The site on this bacterial DUF86 domain-containing protein posed a problem of mixed chemistry. Its helices presented leucine and isoleucine side chains interspersed with arginines, lysines and glutamates, so an antibody Fv had to cover the nonpolar surface while accommodating charges of both signs right beside it.

Target sequence: MNPDIVLNKIEVIRRCLSRIEEEYANDDRNLQNFTKQDSIILNLQRCCEASIDLAMHAVSELQVGVPQTSRDAFDILLSQGIIDEKLAGNMKAMVGFRNIAAHDYQAVQLEILKAILNKHLADFIAFTNALKKFASS

Starting Fv: VH: QVQLVQSGAEVKKPGSSVKVSCKASGYTFTDDDIHWVRQAPGQGLEWIGVIEPFVGFTAYNQKFKGRATITADKSTSTAYMELSSLRSEDTAVYYCAREGVTEDGSSIGLDVWGQGTLVTVSS VL: QIQLTQSPSSLSASVGDRVTITCSASSSVYDIYWYQQKPGKAPKAWIYKTSNLQSGVPSRFSGSGSGTDYTLTISSLQPEDFATYYCQQQFLFFFTFGGGTKVEIK

Here is the predicted structure of the unmutated complex.
Amino acid sequence: MNPDIVLNKIEVIRRCLSRIEEEYANDDRNLQNFTKQDSIILNLQRCCEASIDLAMHAVSELQVGVPQTSRDAFDILLSQGIIDEKLAGNMKAMVGFRNIAAHDYQAVQLEILKAILNKHLADFIAFTNALKKFASS
Amino acid sequence: QVQLVQSGAEVKKPGSSVKVSCKASGYTFTDDDIHWVRQAPGQGLEWIGVIEPFVGFTAYNQKFKGRATITADKSTSTAYMELSSLRSEDTAVYYCAREGVTEDGSSIGLDVWGQGTLVTVSS
Amino acid sequence: QIQLTQSPSSLSASVGDRVTITCSASSSVYDIYWYQQKPGKAPKAWIYKTSNLQSGVPSRFSGSGSGTDYTLTISSLQPEDFATYYCQQQFLFFFTFGGGTKVEIK
Repeated sequence: MNPDIVLNKIEVIRRCLSRIEEEYANDDRNLQNFTKQDSIILNLQRCCEASIDLAMHAVSELQVGVPQTSRDAFDILLSQGIIDEKLAGNMKAMVGFRNIAAHDYQAVQLEILKAILNKHLADFIAFTNALKKFASS
Repeated sequence: QVQLVQSGAEVKKPGSSVKVSCKASGYTFTDDDIHWVRQAPGQGLEWIGVIEPFVGFTAYNQKFKGRATITADKSTSTAYMELSSLRSEDTAVYYCAREGVTEDGSSIGLDVWGQGTLVTVSS
Repeated sequence: QIQLTQSPSSLSASVGDRVTITCSASSSVYDIYWYQQKPGKAPKAWIYKTSNLQSGVPSRFSGSGSGTDYTLTISSLQPEDFATYYCQQQFLFFFTFGGGTKVEIK
């Protein structure tokens, strides 16, 4: 894999997660502050975008097919054993969130945002760890 | 065998700085985060911050922002923690520790620790 | 920021006793990690993700809990279990440690 692309995307993911932590501070009450809520959603969208780009780049290096969608990229990584089934499913769900946040911000549902913040932020870290391991092989 | 070896004990005056080194061996240095934790005499563990050595990402405990600087040198597999504007309450053993991960990328905690570096701050 | 309160701060028990150490979080956390530290030594990873024993940890140790309340249990205390035990939580990259529980053998 091209190390500059991998480095750039992992750095973006980690930086965005750090900004989410600063604003959310593991406390749902911070979502009542609309400035904090907007910052959290923007950084979560950026985490999703960087993860999609990293997945697409990794798939291009594998030369095992051309993904038709962003979700296909995660399925290919699963089929190659780079990520497990649970992580692939969760990352594909993040594509859906990213699409809503990017194109229809008014449709972002607070309960979905809470679920991501409470249960799924660590999936981005697990994804970066898997891709670092793949890039080193 | 995975190992973290730290630099030796230091005696410093108030207002000065200290830089502790942590040399890693037995694994790929860029694979895992390195954390810094301190322990004042007779006290508990206090987290200072972390570096991810692959990209150089750092995060800090708010208590130490502005005074602590964590760095890494990939070419020597060495992490560093520098603490400036030292005070007597900074007297502690300073540890580096690796955060290991499972095959699926989830944390197993701080699975390997350095031996510790005593930093004494006295006039 | 999440605070972890360990209870008791210290205890004395006899060989063979069942010992329970608690770790209470100021708000809900995903998992708790446990460390054992003997005097003059660096801490050792002991239990990860609430209930998983690190390699080499004796089966008399167990971890459990959820939400805000977590425990480490030693089913039959042995002389080598004399140590201070720390709980830890993490949210993303940020770690918080409990104050520690010192276990002394009578």

All structures and binding effects described here were predicted by computation, and none was measured. Antibody residues are marked HC for heavy chain or LC for light chain, and unmarked residues belong to the target. Numbering is sequential along each chain. Each design was compared with its parent, the best variant up to that point.

## Design 1: Two arginines

With HC Phe57 to Arg and LC Phe94 to Arg, the modelled interface deteriorated sharply, and the starting Fv remained the parent. HC Phe57, in CDR-H2, had rested on Arg14 and Ser18; the arginine still lay against Arg14 and hydrogen bonded to Ser18. In CDR-L3, LC Arg94 kept the ring's contact with Glu21 and added a salt bridge. Pressing a positive charge against Arg14 may have outweighed these polar gains, although neither mutation was tested alone.

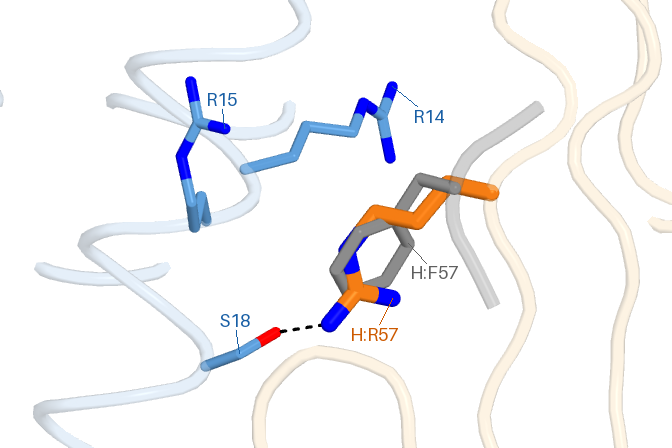
HC Phe57 to Arg beside Arg14, Arg15 and Ser18, with the old side chain gray, the new one orange and target residues blue. Each close-up shows one of several predicted models, with close polar atoms joined by dashes; the discussion ignores those that don't recur across predictions.

## Design 2: An amide in CDR-L1

LC Tyr30 to Asn improved the modelled interface and was carried forward. The tyrosine had leaned on Asn118 and Lys119 and hydrogen bonded to their backbone, whereas the asparagine kept only the bond to Asn118. The contacts alone did not explain the gain; perhaps the bulky ring had fitted awkwardly against this helix.

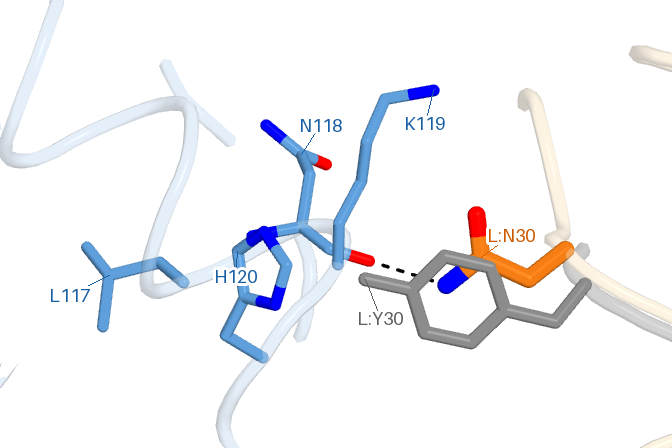
LC Tyr30 to Asn near Leu117, Asn118, Lys119 and His120.

## Design 3: Leucine and serine

Combining HC Asp31 to Leu with LC Phe94 to Ser improved the modelled interface, giving a new parent. In CDR-H1, the leucine preserved a backbone hydrogen bond to Lys132 and added packing against that lysine, whose long hydrocarbon stem suits a nonpolar neighbor. LC Ser94 replaced aromatic contact with Glu21 by side-chain and backbone hydrogen bonds, plausibly a better match for a carboxylate. Either mutation, or both, could have been responsible.

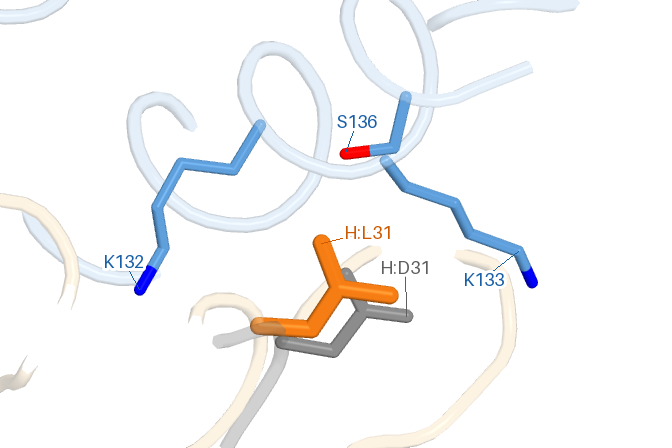
HC Asp31 to Leu alongside Lys132, Lys133 and Ser136.

## Design 4: Around Arg14

HC Phe57 to Gln and LC Phe93 to Trp left the modelled interface about the same, so neither was kept. The glutamine stayed against Arg14 and hydrogen bonded to it, but gave up Ser18. In CDR-L3, the tryptophan covered Arg14, Leu17, Ser18 and Ile125 as the phenylalanine had, and added a hydrogen bond to Glu21. Meanwhile LC Ser94 lost its backbone bond to Glu21 and HC Val55 lost contact with Leu7, so gains and losses may have cancelled.

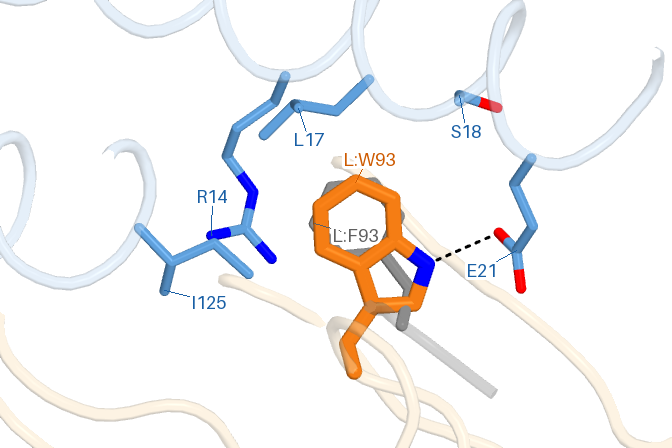
LC Phe93 to Trp among Arg14, Leu17, Ser18, Glu21 and Ile125.

## Design 5: Two threonines

The modelled interface held steady after HC Thr28 to Ile and HC Thr102 to Asp, and the parent was retained. These positions, in CDR-H1 and CDR-H3 respectively, made no persistent contact with the target before or after, which probably explained why their chemistry mattered so little here.

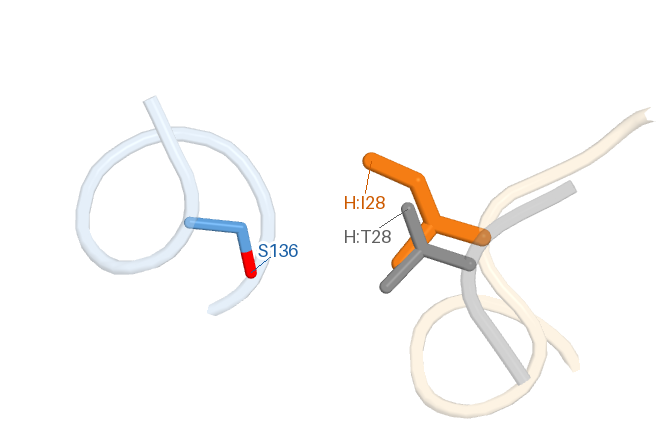
HC Thr28 to Ile, shown with Ser136.

## Design 6: A charge reversal

Pairing HC Asp104 to Lys with LC Ser28 to His made no appreciable difference to the modelled interface, and both were dropped. HC Asp104, in CDR-H3, had sat near the like charge of Asp84. The lysine instead lay against Asp84 and hydrogen bonded to the Gly81 backbone. In CDR-L1, the serine had only grazed Asn26, and the histidine merely brushed Asn26 and Asn118. The cost of ordering a long, flexible lysine may have offset any relief of repulsion.

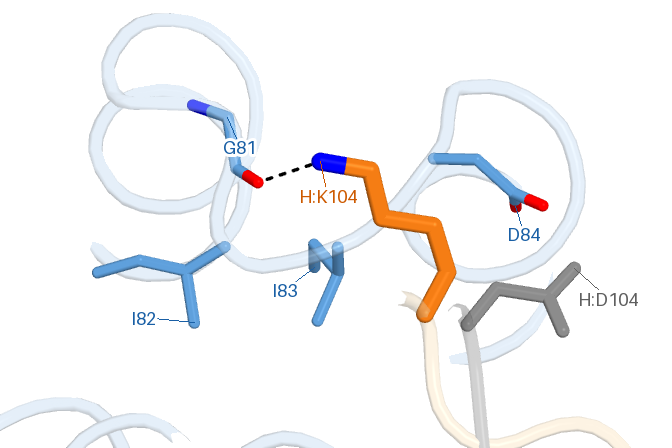
HC Asp104 to Lys beside Gly81, Ile82, Ile83 and Asp84.

## Design 7: Methionine and alanine

HC Val55 to Met together with LC Phe91 to Ala made the modelled interface deteriorate severely, and the pair was discarded. In the parent, HC Val55 of CDR-H2 fitted against Leu7, Ile10 and Glu11, while LC Phe91 of CDR-L3 spanned Glu21, Tyr24, Asn26 and Leu121. The mutant could not be placed reliably on the target, leaving no new contacts to interpret. Loss of the broad aromatic face and crowding by methionine were both plausible causes.

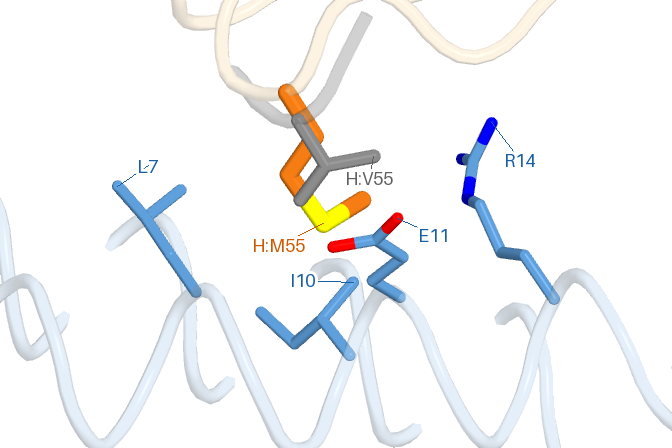
HC Val55 to Met, shown with Leu7, Ile10, Glu11 and Arg14.

## Design 8: Two hydroxyls

The modelled interface deteriorated greatly with HC Glu52 to Tyr and LC Phe93 to Thr, so the parent stood. In CDR-H2, the tyrosine still touched Arg14 but exchanged the glutamate's salt bridge to Lys132 for packing and a hydrogen bond. The threonine bonded to Glu21 but abandoned the ring's contacts with Arg14, Leu17, Ser18 and Ile125. LC Phe91 also lost Leu121, and LC Ser94 its backbone bond to Glu21. The new hydrogen bonds apparently could not replace the lost charge pairing and nonpolar cover.

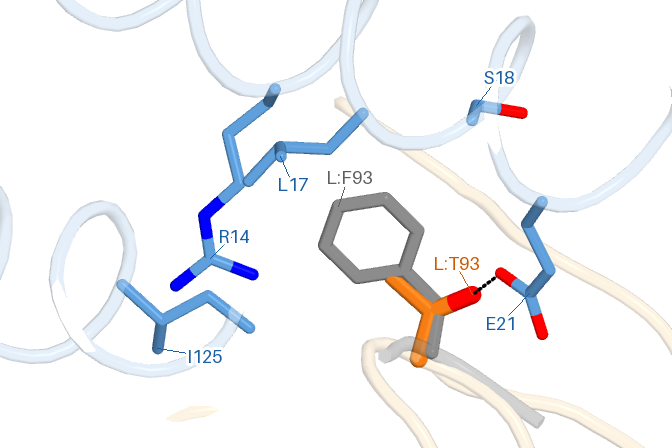
LC Phe93 to Thr with Arg14, Leu17, Ser18, Glu21 and Ile125.

## Design 9: Moving an acid in CDR-H3

With HC Thr102 to Asp and HC Asp104 to Ser, the modelled interface improved, and both mutations entered the parent. HC Ser104 hydrogen bonded to Asp84, placing a small neutral donor where two acids had faced each other. HC Asp102, like the threonine, made no lasting contact, and it had brought no evident benefit in design 5. The serine was therefore the likelier contributor, though no design isolated it.

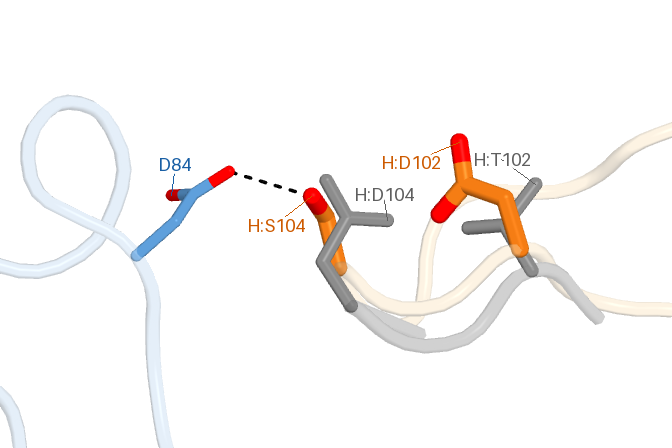
HC Asp104 to Ser and HC Thr102 to Asp, shown with Asp84.

## Design 10: Arginine and histidine

HC Ser104 to Arg and LC Leu92 to His caused a large deterioration in the modelled interface and were not retained. The arginine replaced the hydrogen bond to Asp84 with packing and a salt bridge. LC Leu92, in CDR-L3, had nestled against Leu17, Glu21 and Leu121, but the histidine no longer reached Leu17. HC Thr30 also lost a backbone hydrogen bond to Lys132. A polar ring may have suited this leucine patch poorly, although a cost from the long arginine could not be excluded.

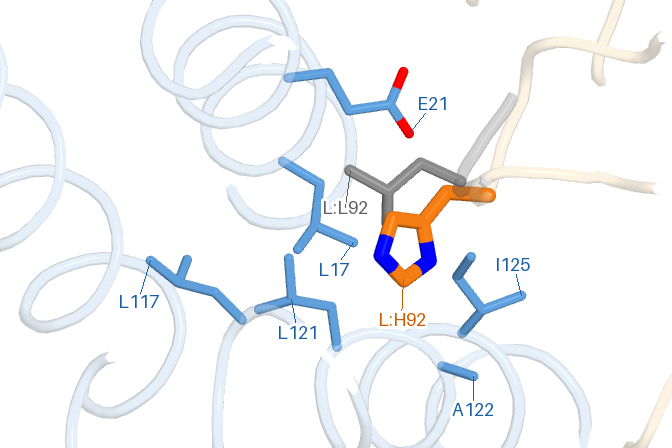
LC Leu92 to His among Leu17, Glu21, Leu121 and Ile125.

## Design 11: A longer amide

LC Asn30 to Gln left the modelled interface essentially unchanged and was not adopted. The hydrogen bond to the Asn118 backbone disappeared, and the glutamine only skimmed Asn118 and Lys119. This suggested that design 2 had gained more from removing tyrosine than from any bond made by asparagine.

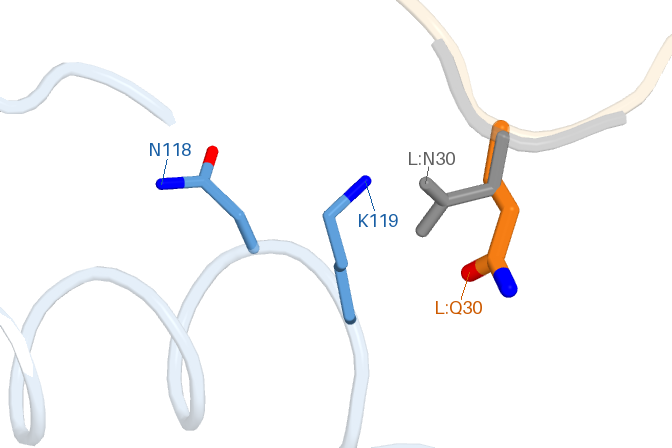
LC Asn30 to Gln near Asn118 and Lys119.

## Design 12: An acid for glycine

After HC Gly105 to Asp, the modelled interface was much as before, and the parent kept its glycine. This CDR-H3 position retained its backbone hydrogen bond to Asn129, while the new side chain touched Ala126, Asn129 and Ala130 and formed a salt bridge with Lys133. HC Leu31 gained contact with Lys133, but HC Thr30 lost its bond to Lys132. The added interactions may only just have repaid the cost of stripping water from a carboxylate.

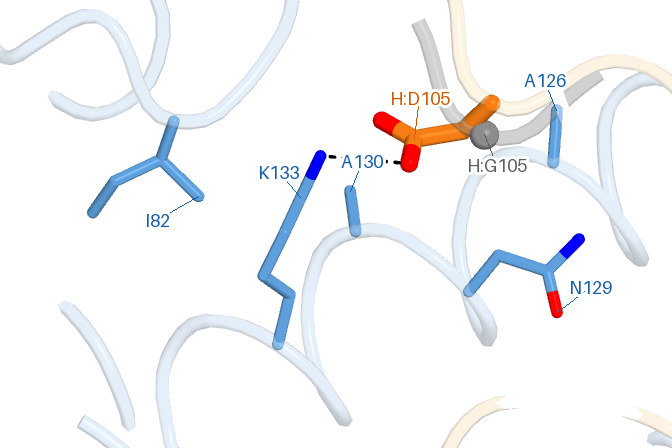
HC Gly105 to Asp beside Ala126, Asn129, Ala130 and Lys133.

## Design 13: A ring for valine

On its own, HC Val55 to Tyr made the modelled interface deteriorate sharply, so the valine stayed. The tyrosine kept Leu7 and Glu11 but traded Ile10 for Asn8, hydrogen bonding to the backbone of Asp4 and Asn8. Neighboring HC Phe54 lost contact with Val6, Ile10 and Lys132. The ring was probably too large for the valine's place and disturbed how CDR-H2 sat on the helix.

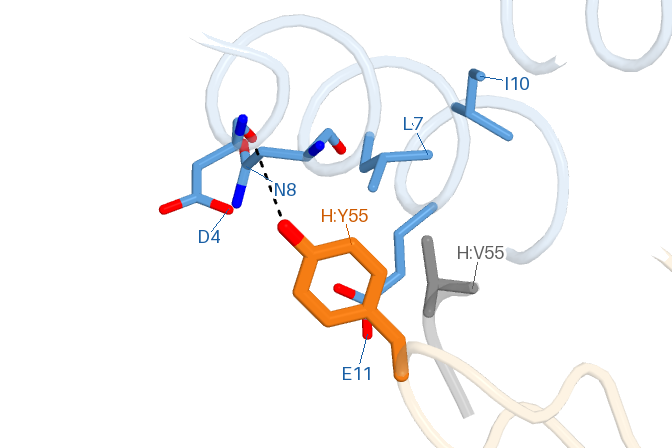
HC Val55 to Tyr with Asp4, Leu7, Asn8, Ile10 and Glu11.

## Design 14: Proline and lysine in CDR-H2

The modelled interface deteriorated with HC Phe54 to Pro and HC Val55 to Lys, and neither was carried forward. The phenylalanine had covered Val6, Leu7, Ile10 and Lys132, whereas proline reached only Leu7. The lysine kept Leu7, formed a salt bridge with Asp4 and hydrogen bonded to Asn8, but left Ile10 and Glu11. Farther away, HC Glu52 gained a salt bridge to Arg14 and LC Phe93 lost Ile125. Reduced nonpolar cover or proline's backbone constraint could have been to blame.

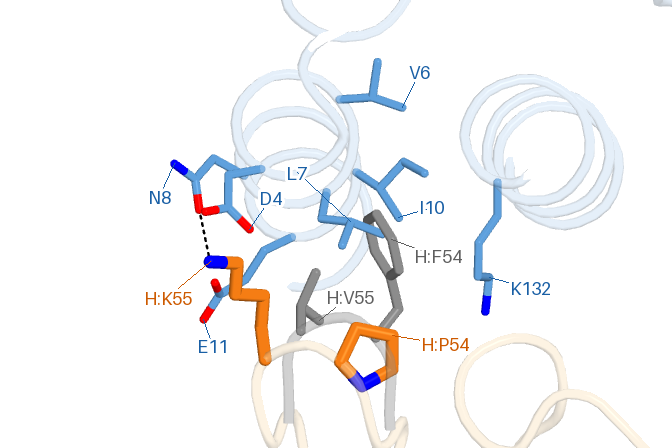
HC Phe54 to Pro and HC Val55 to Lys near Asp4, Leu7, Asn8, Ile10 and Lys132.

## Design 15: An amide in CDR-H2

HC Phe54 to Asn had little effect on the modelled interface, and the parent remained in place. The asparagine touched only Leu7, giving up Val6, Ile10 and Lys132, and HC Val55 also lost Ile10. The contacts did not account for this tolerance. It did imply that losing the ring's packing was insufficient to explain designs 13 and 14.

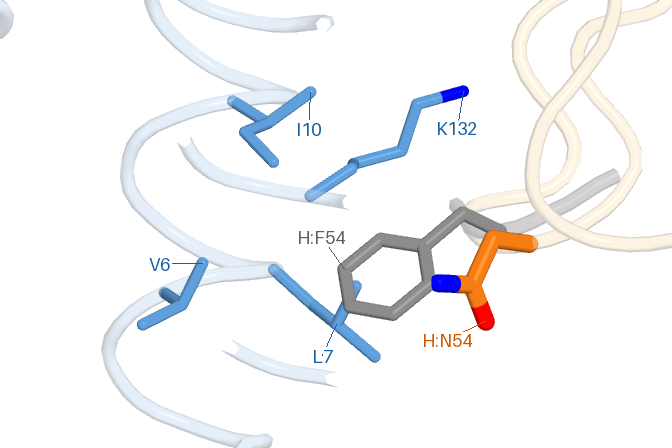
HC Phe54 to Asn with Val6, Leu7, Ile10 and Lys132.

## Design 16: Tyrosine and arginine

With HC Phe54 to Tyr and LC Asn30 to Arg, the modelled interface stayed roughly level, and neither mutation was kept. The tyrosine reproduced the phenylalanine's contacts with Val6, Leu7, Ile10 and Lys132. The arginine gave up the bond to Asn118 and approached the like charge of Lys86. Both positions appeared permissive, in keeping with designs 11 and 15.

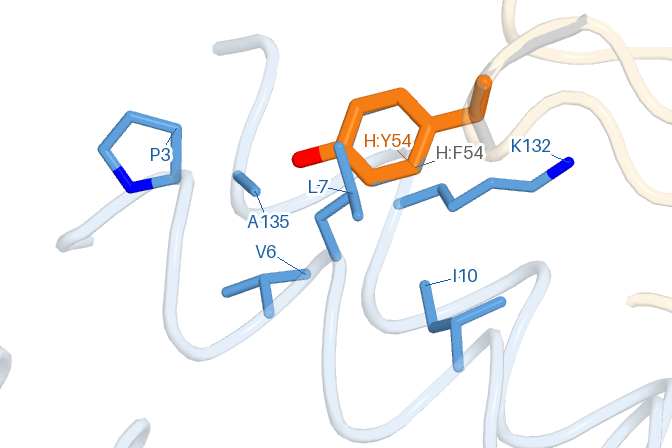
HC Phe54 to Tyr among Pro3, Val6, Leu7, Ile10, Lys132 and Ala135.

## What the predictions favored

The best of the series was design 9, whose modelled interface was confidently predicted and greatly improved over the start. It carried HC Asp31 to Leu, HC Thr102 to Asp, HC Asp104 to Ser, LC Tyr30 to Asn and LC Phe94 to Ser.

Final Fv: VH: QVQLVQSGAEVKKPGSSVKVSCKASGYTFTLDDIHWVRQAPGQGLEWIGVIEPFVGFTAYNQKFKGRATITADKSTSTAYMELSSLRSEDTAVYYCAREGVDESGSSIGLDVWGQGTLVTVSS VL: QIQLTQSPSSLSASVGDRVTITCSASSSVNDIYWYQQKPGKAPKAWIYKTSNLQSGVPSRFSGSGSGTDYTLTISSLQPEDFATYYCQQQFLFSFTFGGGTKVEIK

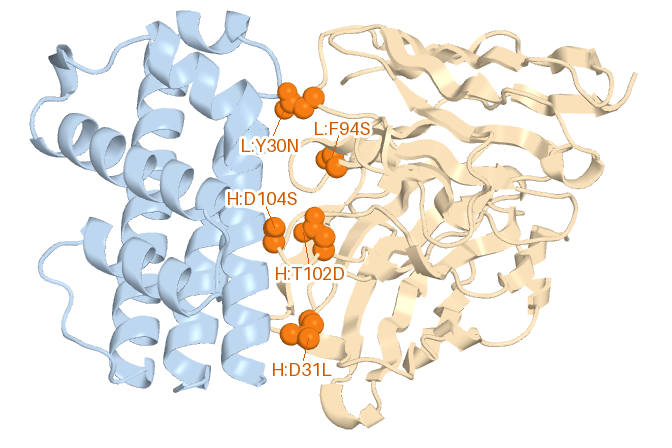
The whole final complex, with the target pale blue, the Fv pale orange and side chains that differ from the start as orange spheres.

The predictions favored a nonpolar CDR-L3 core over Leu17, Tyr24, Leu121 and Ile125, with aromatic rings at LC 91 and LC 93 and leucine at LC 92, though that evidence came from paired mutations. They also favored compact HC Val55 against Leu7 and Ile10. Around these, the best design paired HC Asp33, which was never varied, with Arg14, and set HC Glu52 and HC Leu31 against Lys132. Small hydrogen-bonding serines at LC 94 and HC 104 faced Glu21 and Asp84. HC 54 tolerated asparagine or tyrosine, and LC 30 accepted several polar side chains in place of its ring.

The changes to avoid were bulk at HC 55, small or polar replacements at LC 91 to 93, and arginines together at HC 57 and LC 94. Extra salt bridges never sufficed to improve predicted binding, which was best served by keeping the nonpolar core covered and meeting the target's acids with small, neutral partners.